Interviewer: The target is the antitoxin HicB from Chromatiales, possibly just one domain of it: MNVNCYIYQITWSPEDDAYLGRCVEFPALSWLASTPEEALLGIRQVIADVIADLEINAESIPEPVDKKHYCKAA

The starting binder is a nanobody: QVQLVESGGGLVQPGGRLRLSCAASGFTGRILLWQWYRQSPGTERELVAAIFSFIGRTDYGDSVKGRFTISRDNAKTTVYLEMNSLKPEDTATYYCSASDLDDEYWGRGTQVTVSS

Numbering is sequential along each chain. How does the nanobody sit?

Designer: Its CDR2 covers a target helix, with F52, F54, I55 and R57 spread across target V46 to I56. In CDR1, R30 forms salt bridges with target D53 and E59. The framework lies against target D16, D17, W31 and L32, while CDR3 reaches the target loop around F26 and A28. All structures and outcomes here are model predictions, untested by experiment.

Interviewer: The first trial is R57K, in CDR2. Does it bind more tightly than the starting design?

Designer: No, predicted binding is weaker. Lysine keeps the salt bridge to target D49 but loses arginine's close packing there. Arginine's broad, flat tip may suit this site better than a simple amine.

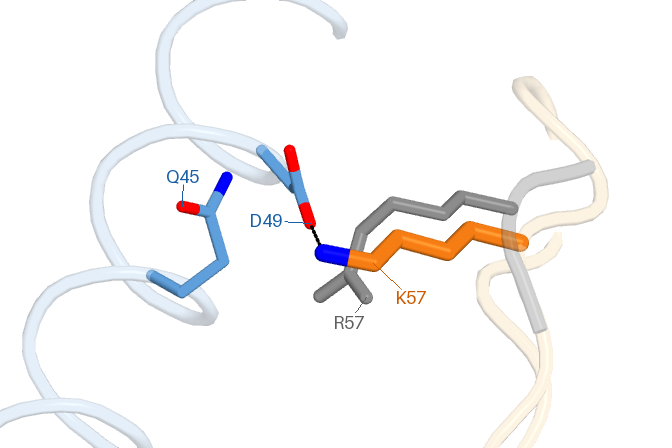
R57K near target Q45 and D49, with the old side chain gray, the new one orange and target residues blue. Dashes in these pictures mark polar contacts in a single prediction; some don't hold up in repeat predictions, and the text doesn't count them.

Interviewer: Will the target be bound less tightly after F52Y, also in CDR2?

Designer: Yes, less tightly in the model. Phenylalanine touches target V46, D49 and V50; tyrosine keeps only V46 and D49. Its hydroxyl may be unwelcome on this partly hydrophobic helix face.

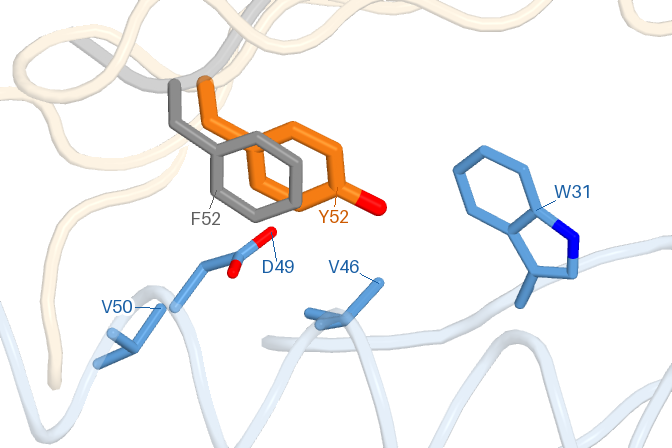
F52Y with target W31, V46, D49 and V50.

Interviewer: Is W34T, in CDR1, a gain or a loss?

Designer: A predicted gain, so it becomes the parent, the design that further mutations build on. Neither side chain steadily touches the target, and binder F52 even loses target V50. The contacts don't explain the improvement.

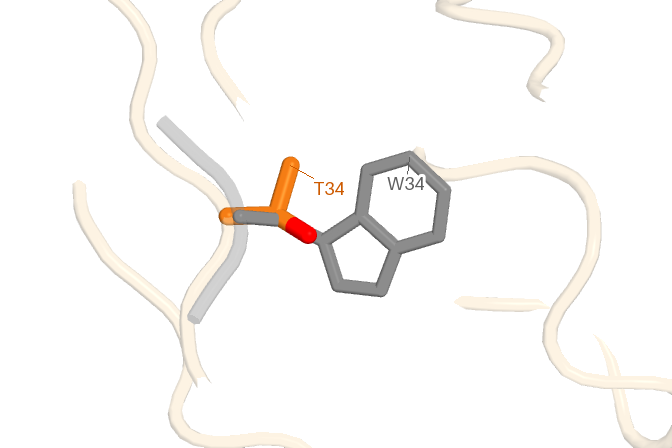
W34T, with no target residue close enough to draw.

Interviewer: Tighter or looser after R30N, F52L and D59Y together?

Designer: Much looser by prediction, and the pose changes. Binder position 30 trades both salt bridges for a hydrogen bond to target Q45. Position 52 shifts from target V46 and D49 to D49 and D53, and position 59 from target W31 to I56. No single mutation can be blamed.

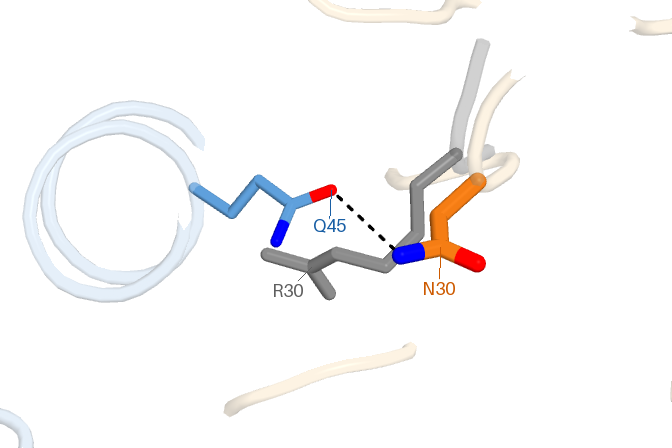
R30N with target Q45, the old binder laid onto the new pose.

Interviewer: Does E104Q, in CDR3, lose or gain affinity?

Designer: It loses predicted affinity. Both side chains only graze target A28 and S30, so the local contacts offer no explanation. Farther off, binder E44 loses a hydrogen bond to target S34.

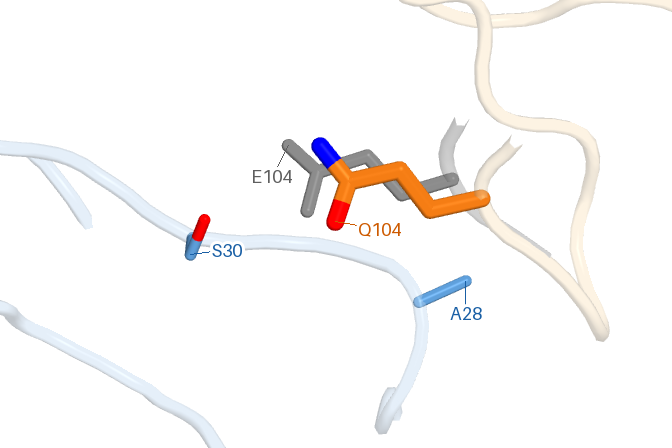
E104Q with target A28 and S30.

Interviewer: Does S99N, in CDR3, enhance affinity?

Designer: No, computed affinity is greatly diminished. Asparagine keeps serine's hydrogen bond to the backbone of target A28 and adds contact with target L29. But binder R45 loses its salt bridge to target D16, and binder E44 nears the like-charged target D17. The larger side chain may unsettle the fit.

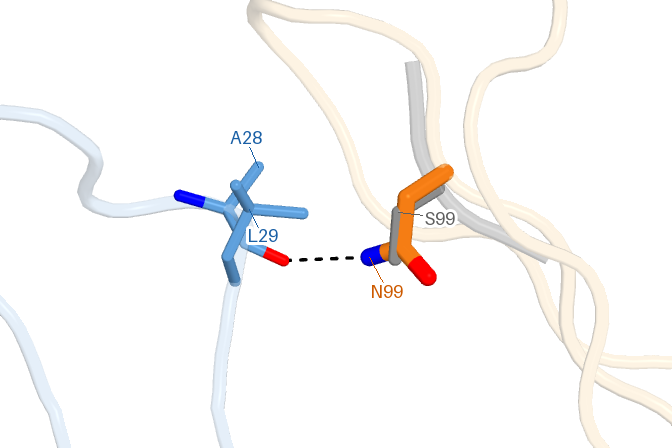
S99N with target A28 and L29.

Interviewer: Does combining I55L, R57W and L101V give tighter binding than the parent?

Designer: No, predicted binding is far weaker, and no reliable pose emerges. In the parent, I55 and R57 meet target D49, and L101 meets target F26. Tryptophan cannot replace the salt bridge, but its share of the loss is unknown.

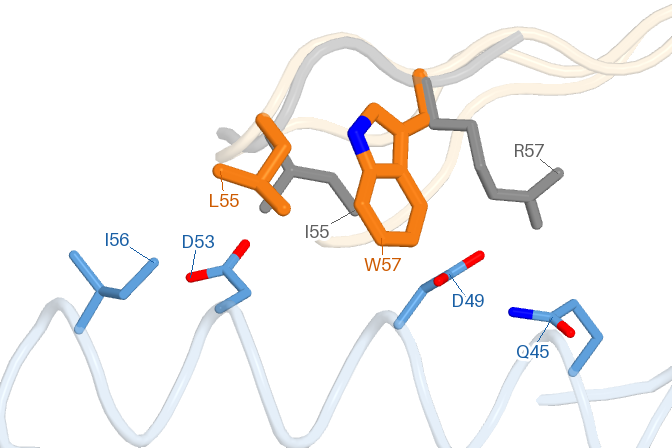
I55L and R57W laid onto the parent's pose, with target Q45, D49, D53 and I56.

Interviewer: Will the target be held less tightly after R30P?

Designer: Yes, far less tightly in the model, which finds no convincing placement. Arginine pairs with target D53 and E59 and touches N57. Proline removes the charge that suits this acidic patch and may also distort CDR1.

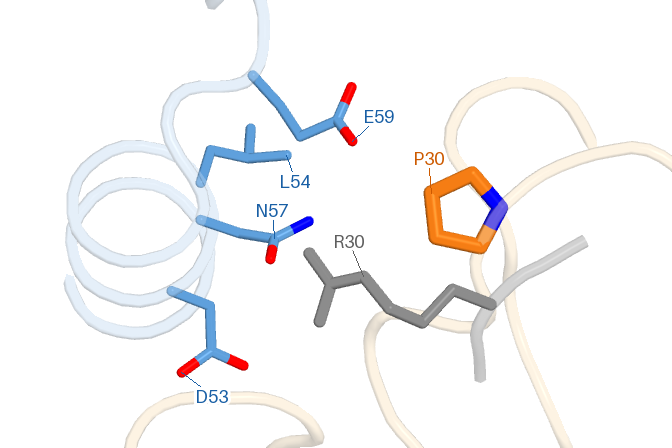
R30P with target D53, L54, N57 and E59.

Interviewer: Is E104M a gain or a loss?

Designer: Seemingly a wash, so the parent stays. Methionine rests against target A28, which glutamate only brushes, yet predicted binding is about the same. The negative charge looks dispensable.

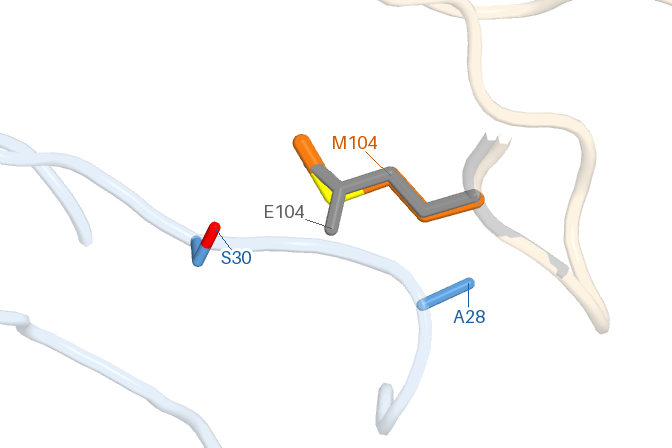
E104M with target A28 and S30.

Interviewer: Tighter or looser after R57K, now on the parent carrying W34T?

Designer: Looser, the model says. This time lysine keeps both the packing and the salt bridge with target D49. Hydrogen bonds appear elsewhere, but binder L32 leaves target V50 and binder D59 leaves target W31. Positive charge alone apparently cannot replace arginine.

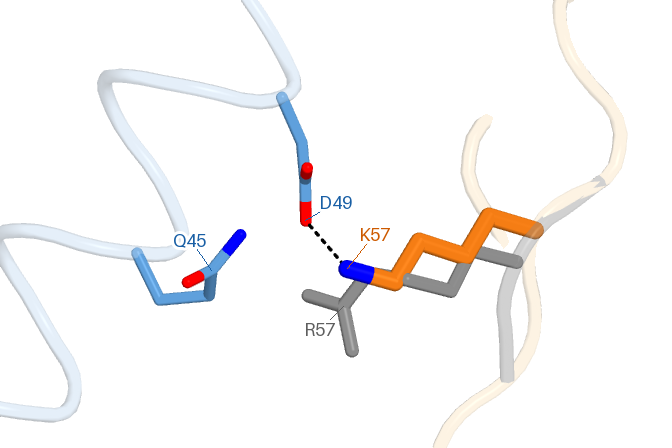
R57K with target Q45 and D49.

Interviewer: Does F52M lose or gain affinity?

Designer: It gains predicted affinity and becomes the parent. Methionine touches target V46 and D49, just as phenylalanine does; a flexible, nonpolar chain may fit the helix better than a ring. Binder Q35 also gains a hydrogen bond to the backbone of target S30, though some framework contacts go.

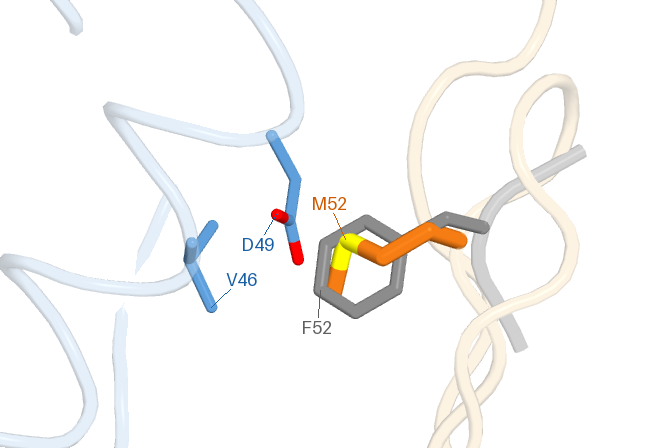
F52M with target V46 and D49.

Interviewer: Does S99D enhance affinity?

Designer: No, expected affinity falls sharply, with no dependable pose. Serine nestles against target A28 and bonds to its backbone. Aspartate is larger, charged and normally unable to donate a hydrogen bond, any of which might matter.

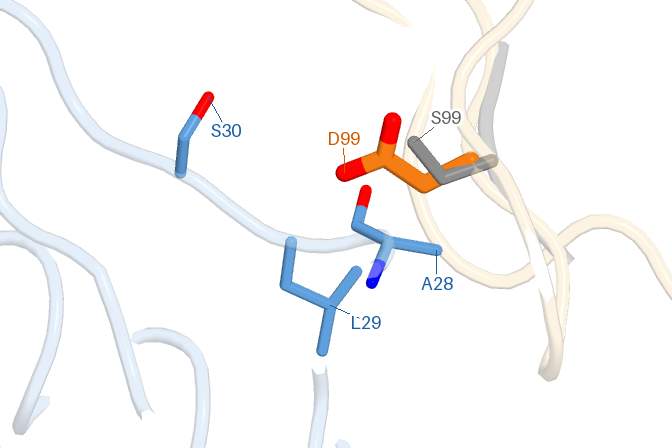
S99D laid onto the parent's pose, with target A28, L29 and S30.

Interviewer: Does E104D bind more tightly than the parent?

Designer: No, modelled binding is much weaker. Aspartate loses the faint contact with target S30, and binder S99 no longer sits snugly against target A28. The charge is unchanged, so the shorter reach may be responsible.

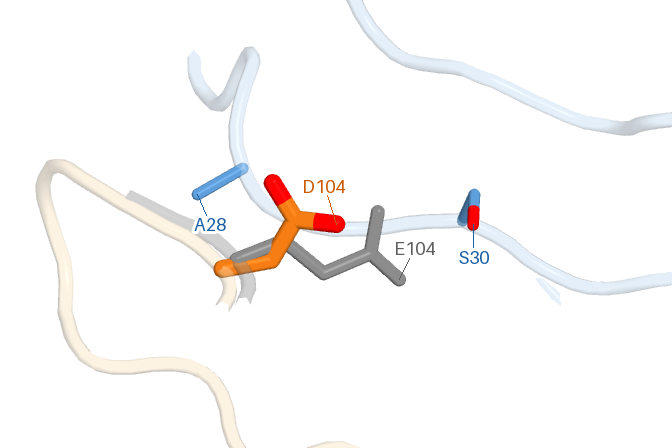
E104D with target A28 and S30.

Interviewer: Will the target be bound less tightly after R30N, F54I and I55Q together?

Designer: Yes, far less tightly by prediction. Binder N30 offers a hydrogen bond to target E59 in place of the salt bridges. Position 54 keeps target D53 but loses I56, and position 55 moves from target D49 to I56. Lost charge pairing is plausible as a cause, but isn't isolated.

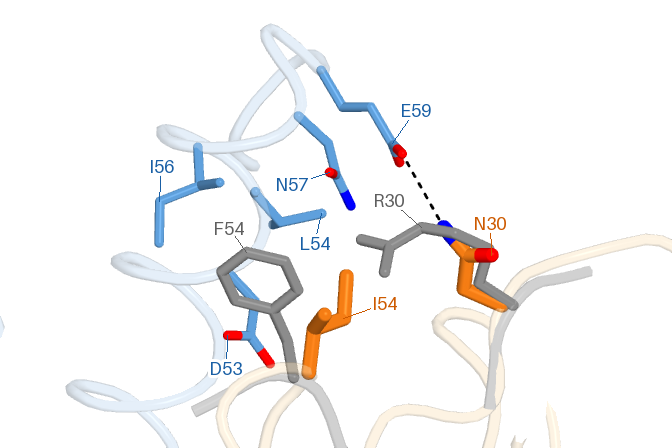
R30N and F54I with target D53, L54, I56, N57 and E59.

Interviewer: Is S99G a gain or a loss?

Designer: A large predicted loss. Glycine only skims target A28 and L29, and the hydrogen bond is gone. With asparagine and aspartate also faring badly, the site seems to need both serine's small size and its hydroxyl.

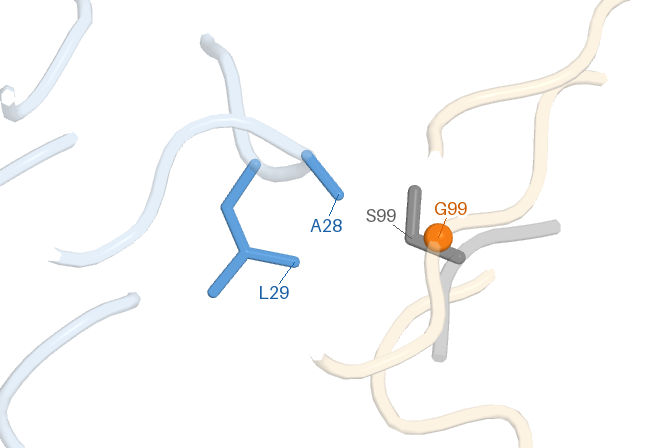
S99G with target A28 and L29.

Interviewer: Tighter or looser after L33R, in CDR1?

Designer: Much looser in the model. Leucine lies against target L29, whereas arginine meets target V46 instead. Binder Q35 loses its hydrogen bond, and binder A50 leaves target W31. A long, charged side chain probably suits these hydrophobic neighbours poorly.

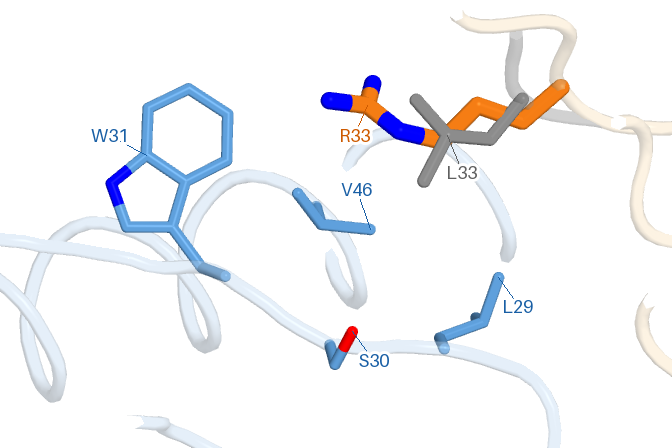
L33R with target L29, S30, W31 and V46.

Interviewer: Do S53M in CDR2 and D103G and E104Q in CDR3 together lose or gain affinity?

Designer: They gain predicted affinity, giving a new parent. Binder Q104 now rests on target A28 and hydrogen-bonds to S30. Position 53 still has no steady contact, and position 103 still just grazes target A28. Shedding two negative charges may help against an acidic target, but E104Q alone fares worse on an earlier parent, so the credit stays with the combination.

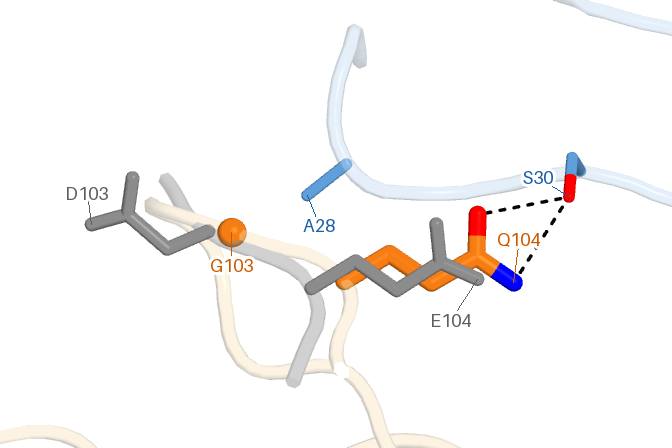
E104Q and D103G with target A28 and S30.

Interviewer: Does R57T enhance affinity?

Designer: No, computed affinity is diminished. Arginine lies along target Q45 and D49 and forms the salt bridge. Threonine, short and neutral, hardly reaches D49, which probably explains the drop.

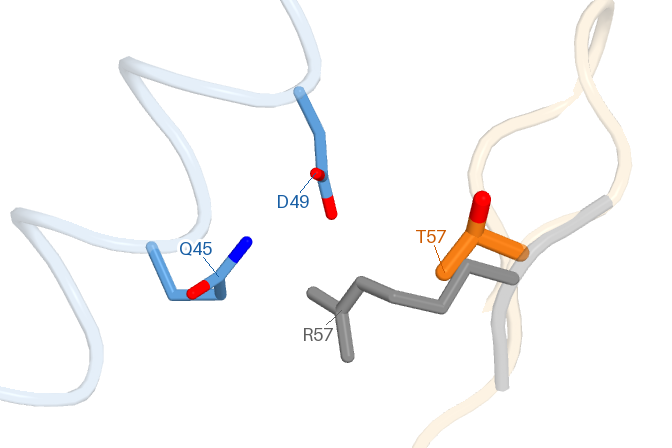
R57T with target Q45 and D49.

Interviewer: Does D102E, in CDR3, bind more tightly than the parent?

Designer: No, predicted binding is essentially unchanged, and the parent stays. Either acid only brushes target A28, so the extra length seems to matter little.

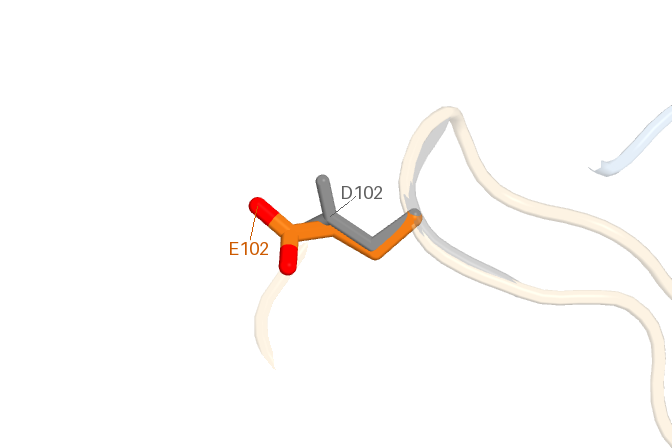
D102E, with no target residue close enough to draw.

Interviewer: Which design comes out best overall?

Designer: The one carrying W34T, F52M, S53M, D103G and E104Q. It is predicted to bind far better than the start, with a confidently modelled interface. Its sequence is: QVQLVESGGGLVQPGGRLRLSCAASGFTGRILLTQWYRQSPGTERELVAAIMMFIGRTDYGDSVKGRFTISRDNAKTTVYLEMNSLKPEDTATYYCSASDLDGQYWGRGTQVTVSS

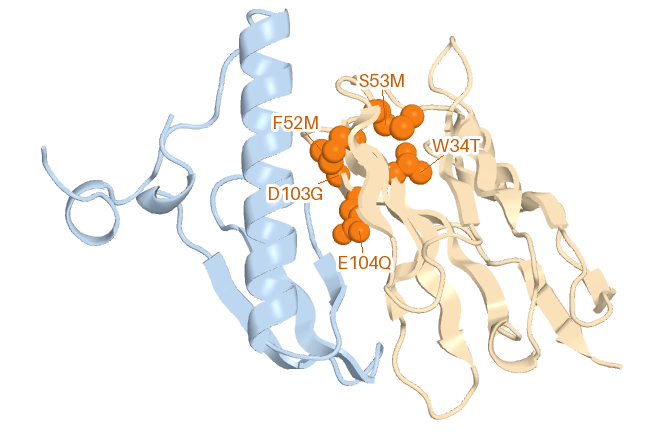
The final complex, with the target pale blue, the binder pale orange and side chains that differ from the start as orange spheres.

Interviewer: What does this target want from a binder?

Designer: The predictions favor arginines facing its acidic residues: binder R30 for target D53 and E59, and R57 for target D49. Between them they favor nonpolar side chains, with methionine at binder position 52 against target V46 and leucine at 33 against target L29 and V46. Binder F54 and I55 also cover the helix, and the framework meets target D16, W31 and L32, though no single mutation probes those contacts.

At the target's A28 loop, they favor serine at binder position 99 and a side chain longer than aspartate at 104, with glutamine favored only alongside M53 and G103. Away from direct contact, threonine is preferred to tryptophan at binder position 34. The changes they disfavor are replacing either arginine or S99, putting tyrosine at 52 or arginine at 33, and shortening 104 to aspartate.